# Mutating a minibinder against the PUA domain of tRNA-guanine(15) transglycosylase

The target is the PUA domain of tRNA-guanine(15) transglycosylase from Methanobrevibacter smithii.

Target sequence: KNRVVVNKDSEPFSLEGKSVFAKFVVECDEDIRAKDEVLIVNEEDKLLAYGKALLGACEINDFQTGQAIKTRKGMK

Starting binder sequence: MSEELRRELEGIVAEEVEGIRRLVKESKGNSYLRRRAIFQIRLLMEDVMEDGLDPRKEERFLRQLRELMEEAEQ

The two are predicted to dock like this:
Amino acid sequence: KNRVVVNKDSEPFSLEGKSVFAKFVVECDEDIRAKDEVLIVNEEDKLLAYGKALLGACEINDFQTGQAIKTRKGMK
Amino acid sequence: MSEELRRELEGIVAEEVEGIRRLVKESKGNSYLRRRAIFQIRLLMEDVMEDGLDPRKEERFLRQLRELMEEAEQ
């Protein structure tokens, strides 16, 4: 599955449905491409939200500025 | 959203605006970075309008982003 793992500091924002900034991504599946639907999880693999990738996995890992995922729905 | 979480988000948005400012500066002479900057400015403006931030800070962020967009398009 297309998973994006975010850090603890960003977890409350993801639960509220806010978009995910690239600097908060700890790791993501390397097969993710822009426009893919993705699951946003914490480091314990708990589902926080889901949305659409704005960047491919390589770009997410390379960038410290900007949004990586447009969240469709937070699980809270 | 709690007031504490809102203030934290406002700080994060401020950091992202400054990151974009650096990207715009670096984008001179680089068409890929220019397009990336314009894309990210548009995305952040949309989020700022929807995040439920303090109205004065929201207005300030949007003004800063609009100025950065104009700079990037030059």

All structures here are computed, and the effects on binding are predictions drawn from them that no experiment has tested.

## Variant 1: E15Y and G19Y

Two positions in the binder's first helix become tyrosine. In the starting design, E15 forms a salt bridge with target K23, and G19 only grazes target T65.

The modelled interface deteriorates sharply, and the starting design remains the running best. The variant cannot be placed reliably on the target. Losing the charge pair or crowding a large ring into the space beside glycine could each be responsible.

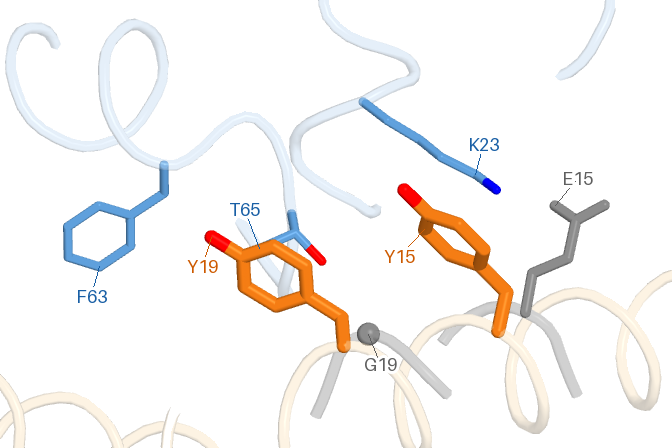
E15Y and G19Y near target K23, F63 and T65, with old side chains in gray, new ones in orange and target residues in blue. Here and below, any dashes link polar atoms that lie close in one sampled model; a bond that most other predictions lack is treated as absent in the text.

## Variant 2: D51W

Binder D51, in the second helix, makes marginal contact with target K18 and is replaced by tryptophan.

The predicted stability of the complex is essentially unchanged, so the mutation is not kept. W51 lies against target K18, S19 and F21, and binder R36 gains a contact with target L55. The added contacts bring no clear benefit, for reasons they do not reveal.

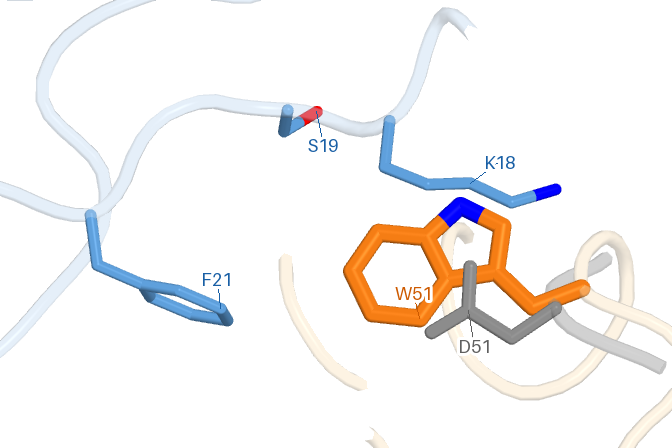
D51W with target K18, S19 and F21.

## Variant 3: F39L

Leucine replaces F39, a second-helix residue of the binder that just brushes target L54.

The modelled interface holds about level, and F39 stays. L39 has no persistent contact with the target, which suggests that the ring contributes little there.

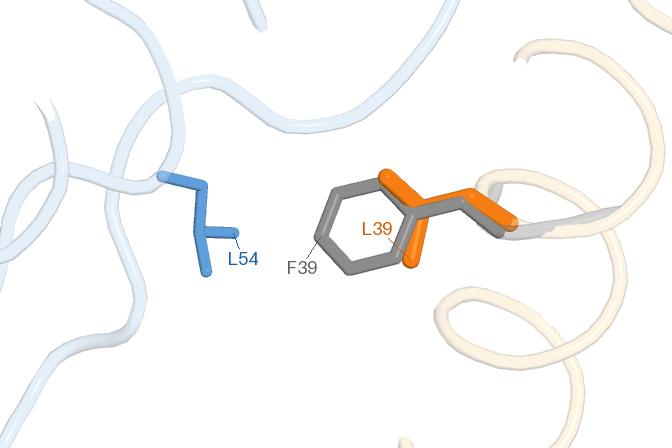
F39L beside target L54.

## Variant 4: E8D and E16D

Two glutamates in the binder's first helix are each shortened by one carbon. E8 rests on target F13. E16 lies against target F21, forms a salt bridge with K23 and hydrogen-bonds to the backbone of G66.

Together the mutations are predicted to destabilize the complex greatly, and both are dropped. No dependable binding arrangement emerges. Aspartate keeps the charge but may not reach the partners of binder E16, although a contribution from E8D cannot be excluded.

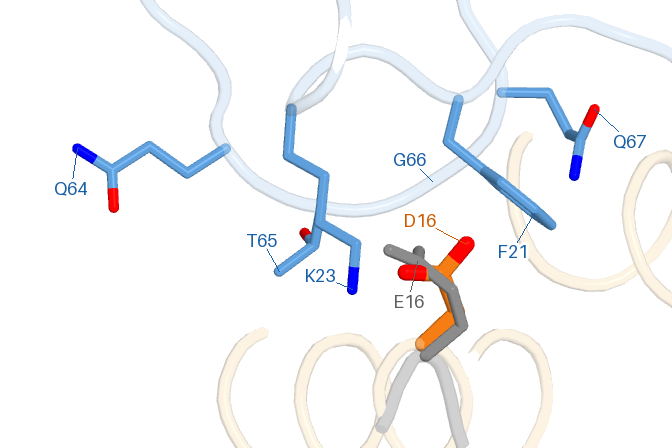
E16D among target F21, K23 and Q64 through Q67.

## Variant 5: I12V

Binder I12, in the first helix, sits against the aromatic cluster of target F13, F21 and F24. Valine trims it by one carbon.

The modelled interface improves, making this variant the running best. V12 touches the same three rings, so the contacts alone do not explain the gain. The smaller hydrophobic side chain may fit the cluster with less strain.

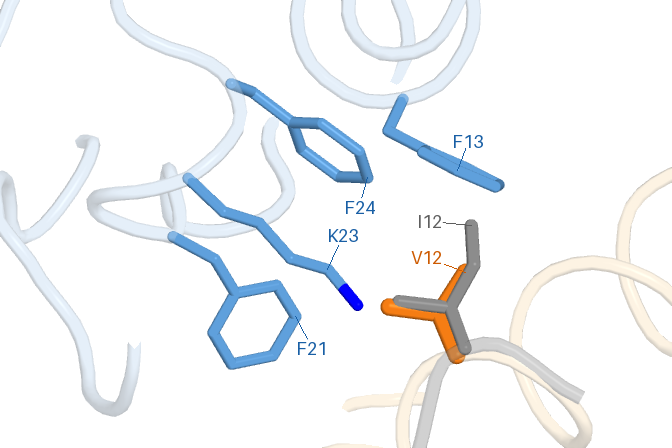
I12V with target F13, F21, K23 and F24.

## Variant 6: E8V and L9H

These mutations alter neighbours in the binder's first helix. E8 contacts target F13, while L9 contacts both F13 and K18.

A large destabilization of the complex is predicted, and neither is carried forward. V8 and H9 both touch target F13, but H9 does not contact K18. Binder V12 loses target F13, binder D47 loses its hydrogen bond to target S19, and binder D51 trades a backbone hydrogen bond with target K18 for a salt bridge. A polar histidine beside the aromatic cluster plausibly shifts the fit of both helices, though its effect is not separated from that of E8V.

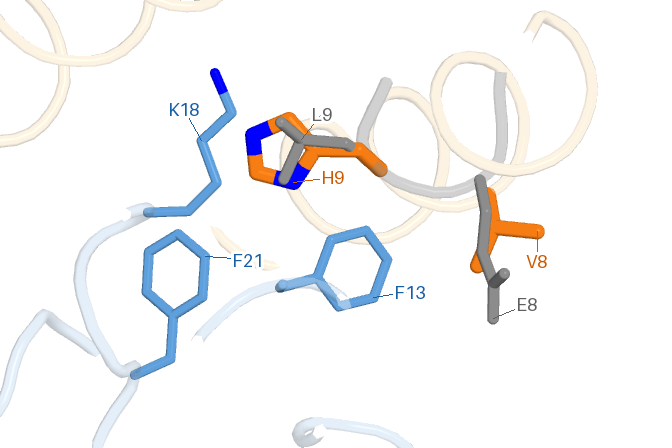
L9H and E8V near target F13, K18 and F21.

## Variant 7: R22N

Asparagine replaces binder R22, a first-helix residue with no lasting target contact.

Little changes in the modelled interface, and the running best keeps R22. N22 also finds no regular partner, consistent with a position outside the binding surface.

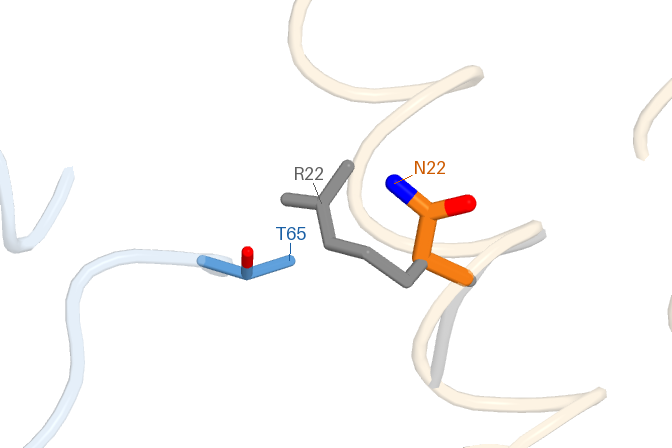
R22N and target T65.

## Variant 8: Y32R and D51W

Both sites lie in the binder's second helix. Y32 lightly touches target E59 and F63, and D51 makes a backbone hydrogen bond with target K18 in the running best.

The pair is predicted to stabilize the complex and joins I12V in the running best. R32 has no sustained target contact, while W51 spreads across target K18, S19 and F21. The broad indole surface is a tempting explanation, but D51W alone is neutral in the starting design. The gain could come from Y32R, from the pair, or from tryptophan in the presence of V12.

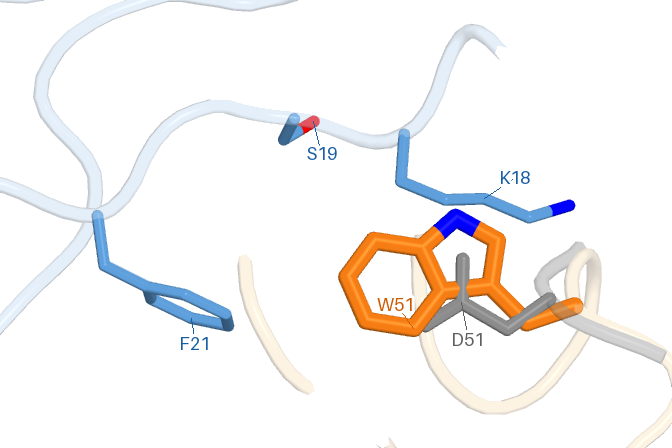
D51W shown against target K18, S19 and F21.

## Variant 9: E16F

Phenylalanine replaces binder E16, which touches target F21, pairs with K23 and hydrogen-bonds to the G66 backbone.

The modelled interface deteriorates severely, so E16 is retained. The variant's placement is too uncertain to assign contacts. Although a ring might suit target F21, it can form neither the salt bridge nor the hydrogen bond, and it may also be too bulky.

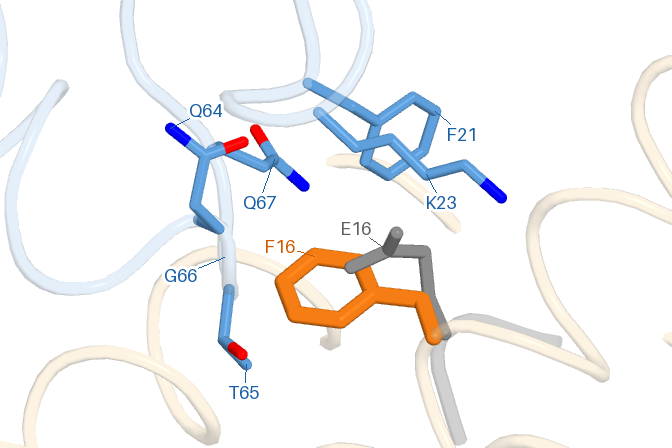
E16F with target F21, K23 and Q64 through Q67.

## Variant 10: E8A

Binder E8, which leans on target F13, is cut back to alanine.

This has no appreciable effect on predicted stability and is not adopted. A8 still touches target F13, and binder L5 picks up a contact with the target's E16. The carboxylate at binder position 8 appears dispensable, which points toward E16D and L9H as the likelier causes of the losses in variants 4 and 6, without proving it.

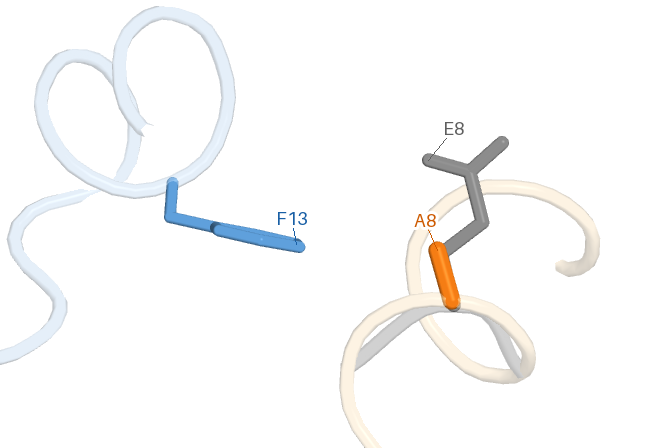
E8A next to target F13.

## Variant 11: E16N

Binder E16, the partner of target F21, K23 and G66, now becomes the shorter, uncharged asparagine.

The mutation is predicted to destabilize the complex strongly and is discarded. N16 keeps the contact with target F21 but loses the salt bridge and the hydrogen bond. Taken with the phenylalanine and aspartate variants, this suggests that the site needs both the charge and the length of glutamate.

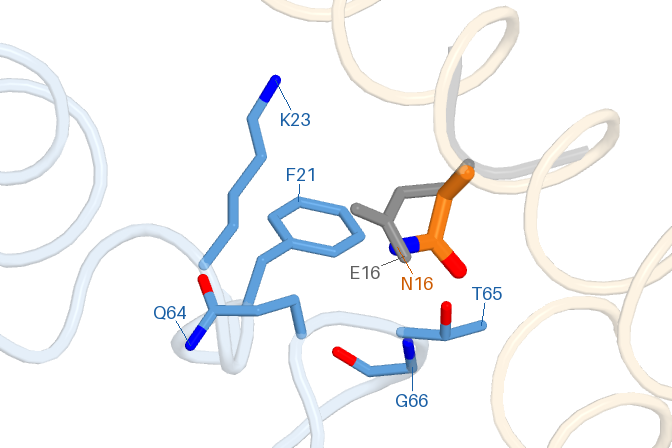
E16N among target F21, K23, Q64, T65 and G66.

## Variant 12: D47S

Serine replaces D47 in the binder's second helix. The aspartate hydrogen-bonds to target S19 and Q67 and forms a salt bridge with K70.

With this mutation the modelled interface improves, and S47 enters the running best. Only the hydrogen bond to target Q67 remains, so the gain is not evident from the contacts. One possibility is that stripping water from the aspartate costs more than its interactions repay, while a small neutral hydroxyl is easier to accommodate.

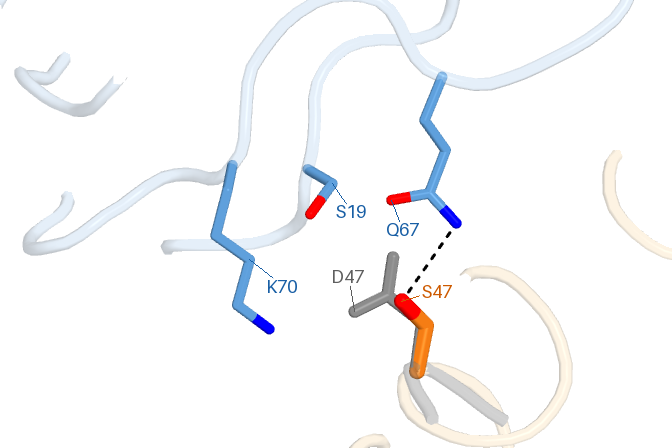
D47S with target S19, Q67 and K70.

## Variant 13: Q40S

Binder Q40 extends from the second helix to rest on target G66 and hydrogen-bond to the backbone of Q67. It is changed to serine.

The result is a steep deterioration of the modelled interface, and Q40 stays. S40 only skims target T65 and G66. Serine is probably too short to reach the backbone group that the glutamine amide engages.

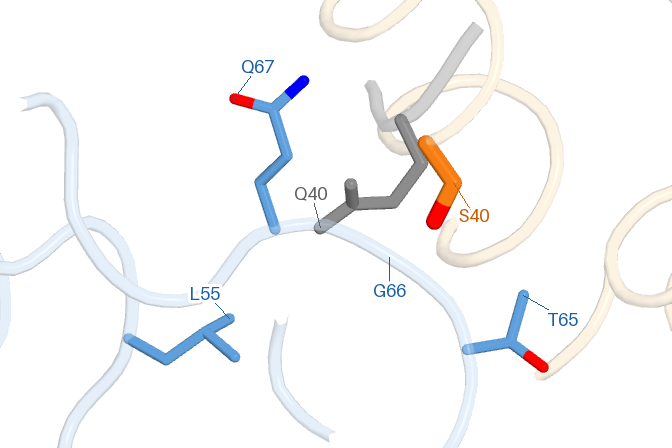
Q40S near target L55, T65, G66 and Q67.

## Variant 14: E8A with S47 present

Alanine again replaces binder E8, which still contacts target F13 in a running best that now includes S47.

Predicted stability is once more about the same, and the mutation is left out. As before, A8 touches target F13 and binder L5 reaches target E16. A methyl group seems sufficient here in either background.

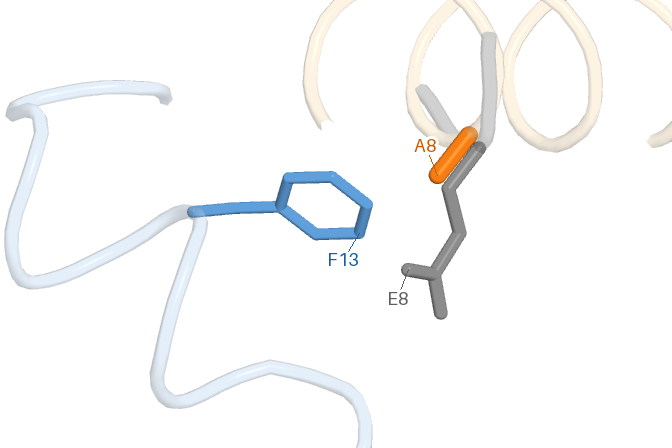
E8A alongside target F13.

## Variant 15: E50D

In the running best, binder E50 on the second helix forms a salt bridge with target K70. Aspartate shortens the side chain while preserving its charge.

The modelled interface neither improves nor deteriorates noticeably, so E50 remains. D50 makes no stable target contact, implying that this salt bridge adds little, perhaps because water competes for both charges.

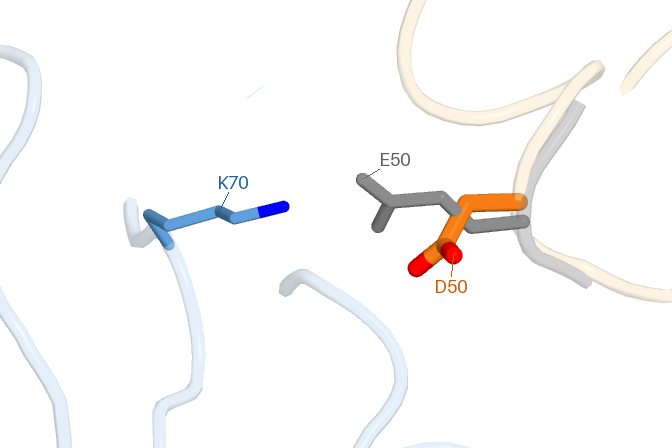
E50D beside target K70.

## Variant 16: E50R

The same binder glutamate, paired with target K70, becomes arginine.

This charge reversal is predicted to destabilize the complex substantially and is rejected. R50 puts a positive charge close to target K70, while binder L5 gains a contact with target E16. Since E50D loses the salt bridge at little cost, repulsion is a likelier cause than the missing pair.

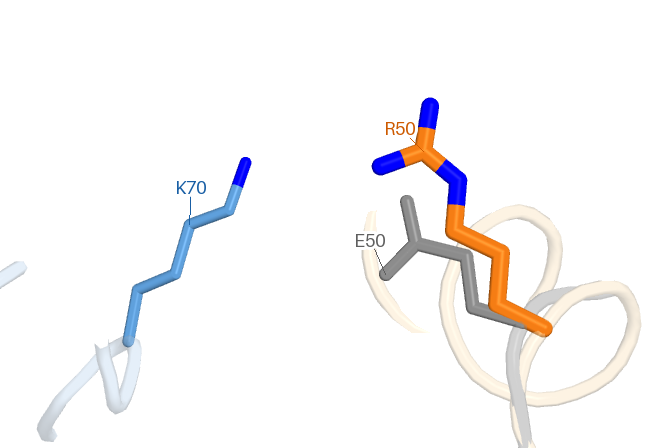
E50R beside target K70.

## Variant 17: L9F

Phenylalanine replaces binder L9, which lies against target F13 and K18.

The complex is predicted to be about as stable as before, and L9 is kept. F9 retains both partners and adds target F21. Binder M1 gains target E16, while binder W51 gains a backbone hydrogen bond with target K18 and a contact with Q67 but loses S19. The site apparently accepts a larger hydrophobic residue, with adjustments that yield no net advantage.

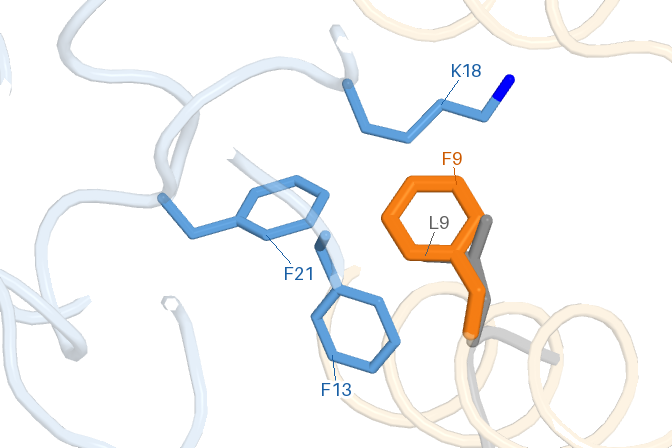
L9F with target F13, K18 and F21.

## The final design and what the predictions favor

The best design overall is variant 12, which carries I12V, Y32R, D47S and D51W. Its modelled interface is confidently placed and greatly improved over that of the starting design.

Final binder sequence: MSEELRRELEGVVAEEVEGIRRLVKESKGNSRLRRRAIFQIRLLMESVMEWGLDPRKEERFLRQLRELMEEAEQ

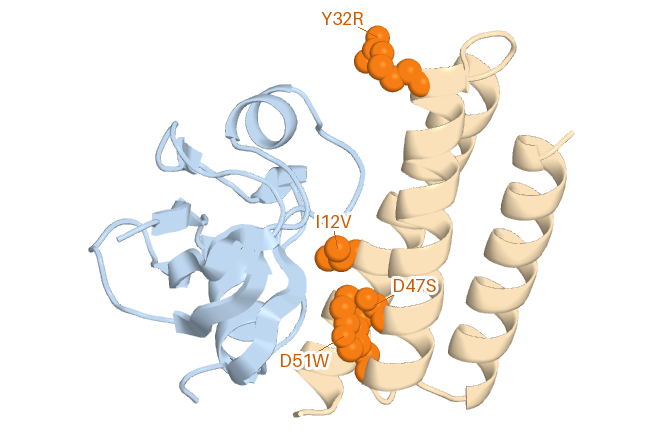
The whole final complex, with the target in pale blue, the binder in pale orange and the side chains that differ from the start as orange spheres.

On the binder's first helix, the predictions favor a hydrophobic face toward target F13, F21 and F24. Valine is preferred to isoleucine at binder position 12, and either leucine or phenylalanine serves at position 9. Binder L5 extends this face to target P12, while position 8 accepts alanine as readily as glutamate.

Two long polar side chains appear to anchor the binder: E16, which reaches target K23 and the G66 backbone, and Q40, which reaches the backbone of target Q67. Binder E15 also pairs with target K23, though its contribution is not isolated.

Along the second helix, the predictions prefer a small neutral serine to aspartate at position 47, and an acidic residue to arginine at position 50 near target K70. Binder W51, covering target K18, S19 and F21, is favored in combination with R32 in a design carrying V12. Binder R36 meets target E59 and F63, and binder L43 meets target L54 and Q67, but neither is tested by mutation.

The predictions argue against shortening or neutralizing binder E16, shrinking Q40 to serine, or placing a positive charge at position 50. They also disfavor the pairs E15Y with G19Y and E8V with L9H. Extra contacts alone are a poor guide for this target, which in the models favors a well-fitted hydrophobic face and polar side chains long enough to reach its backbone.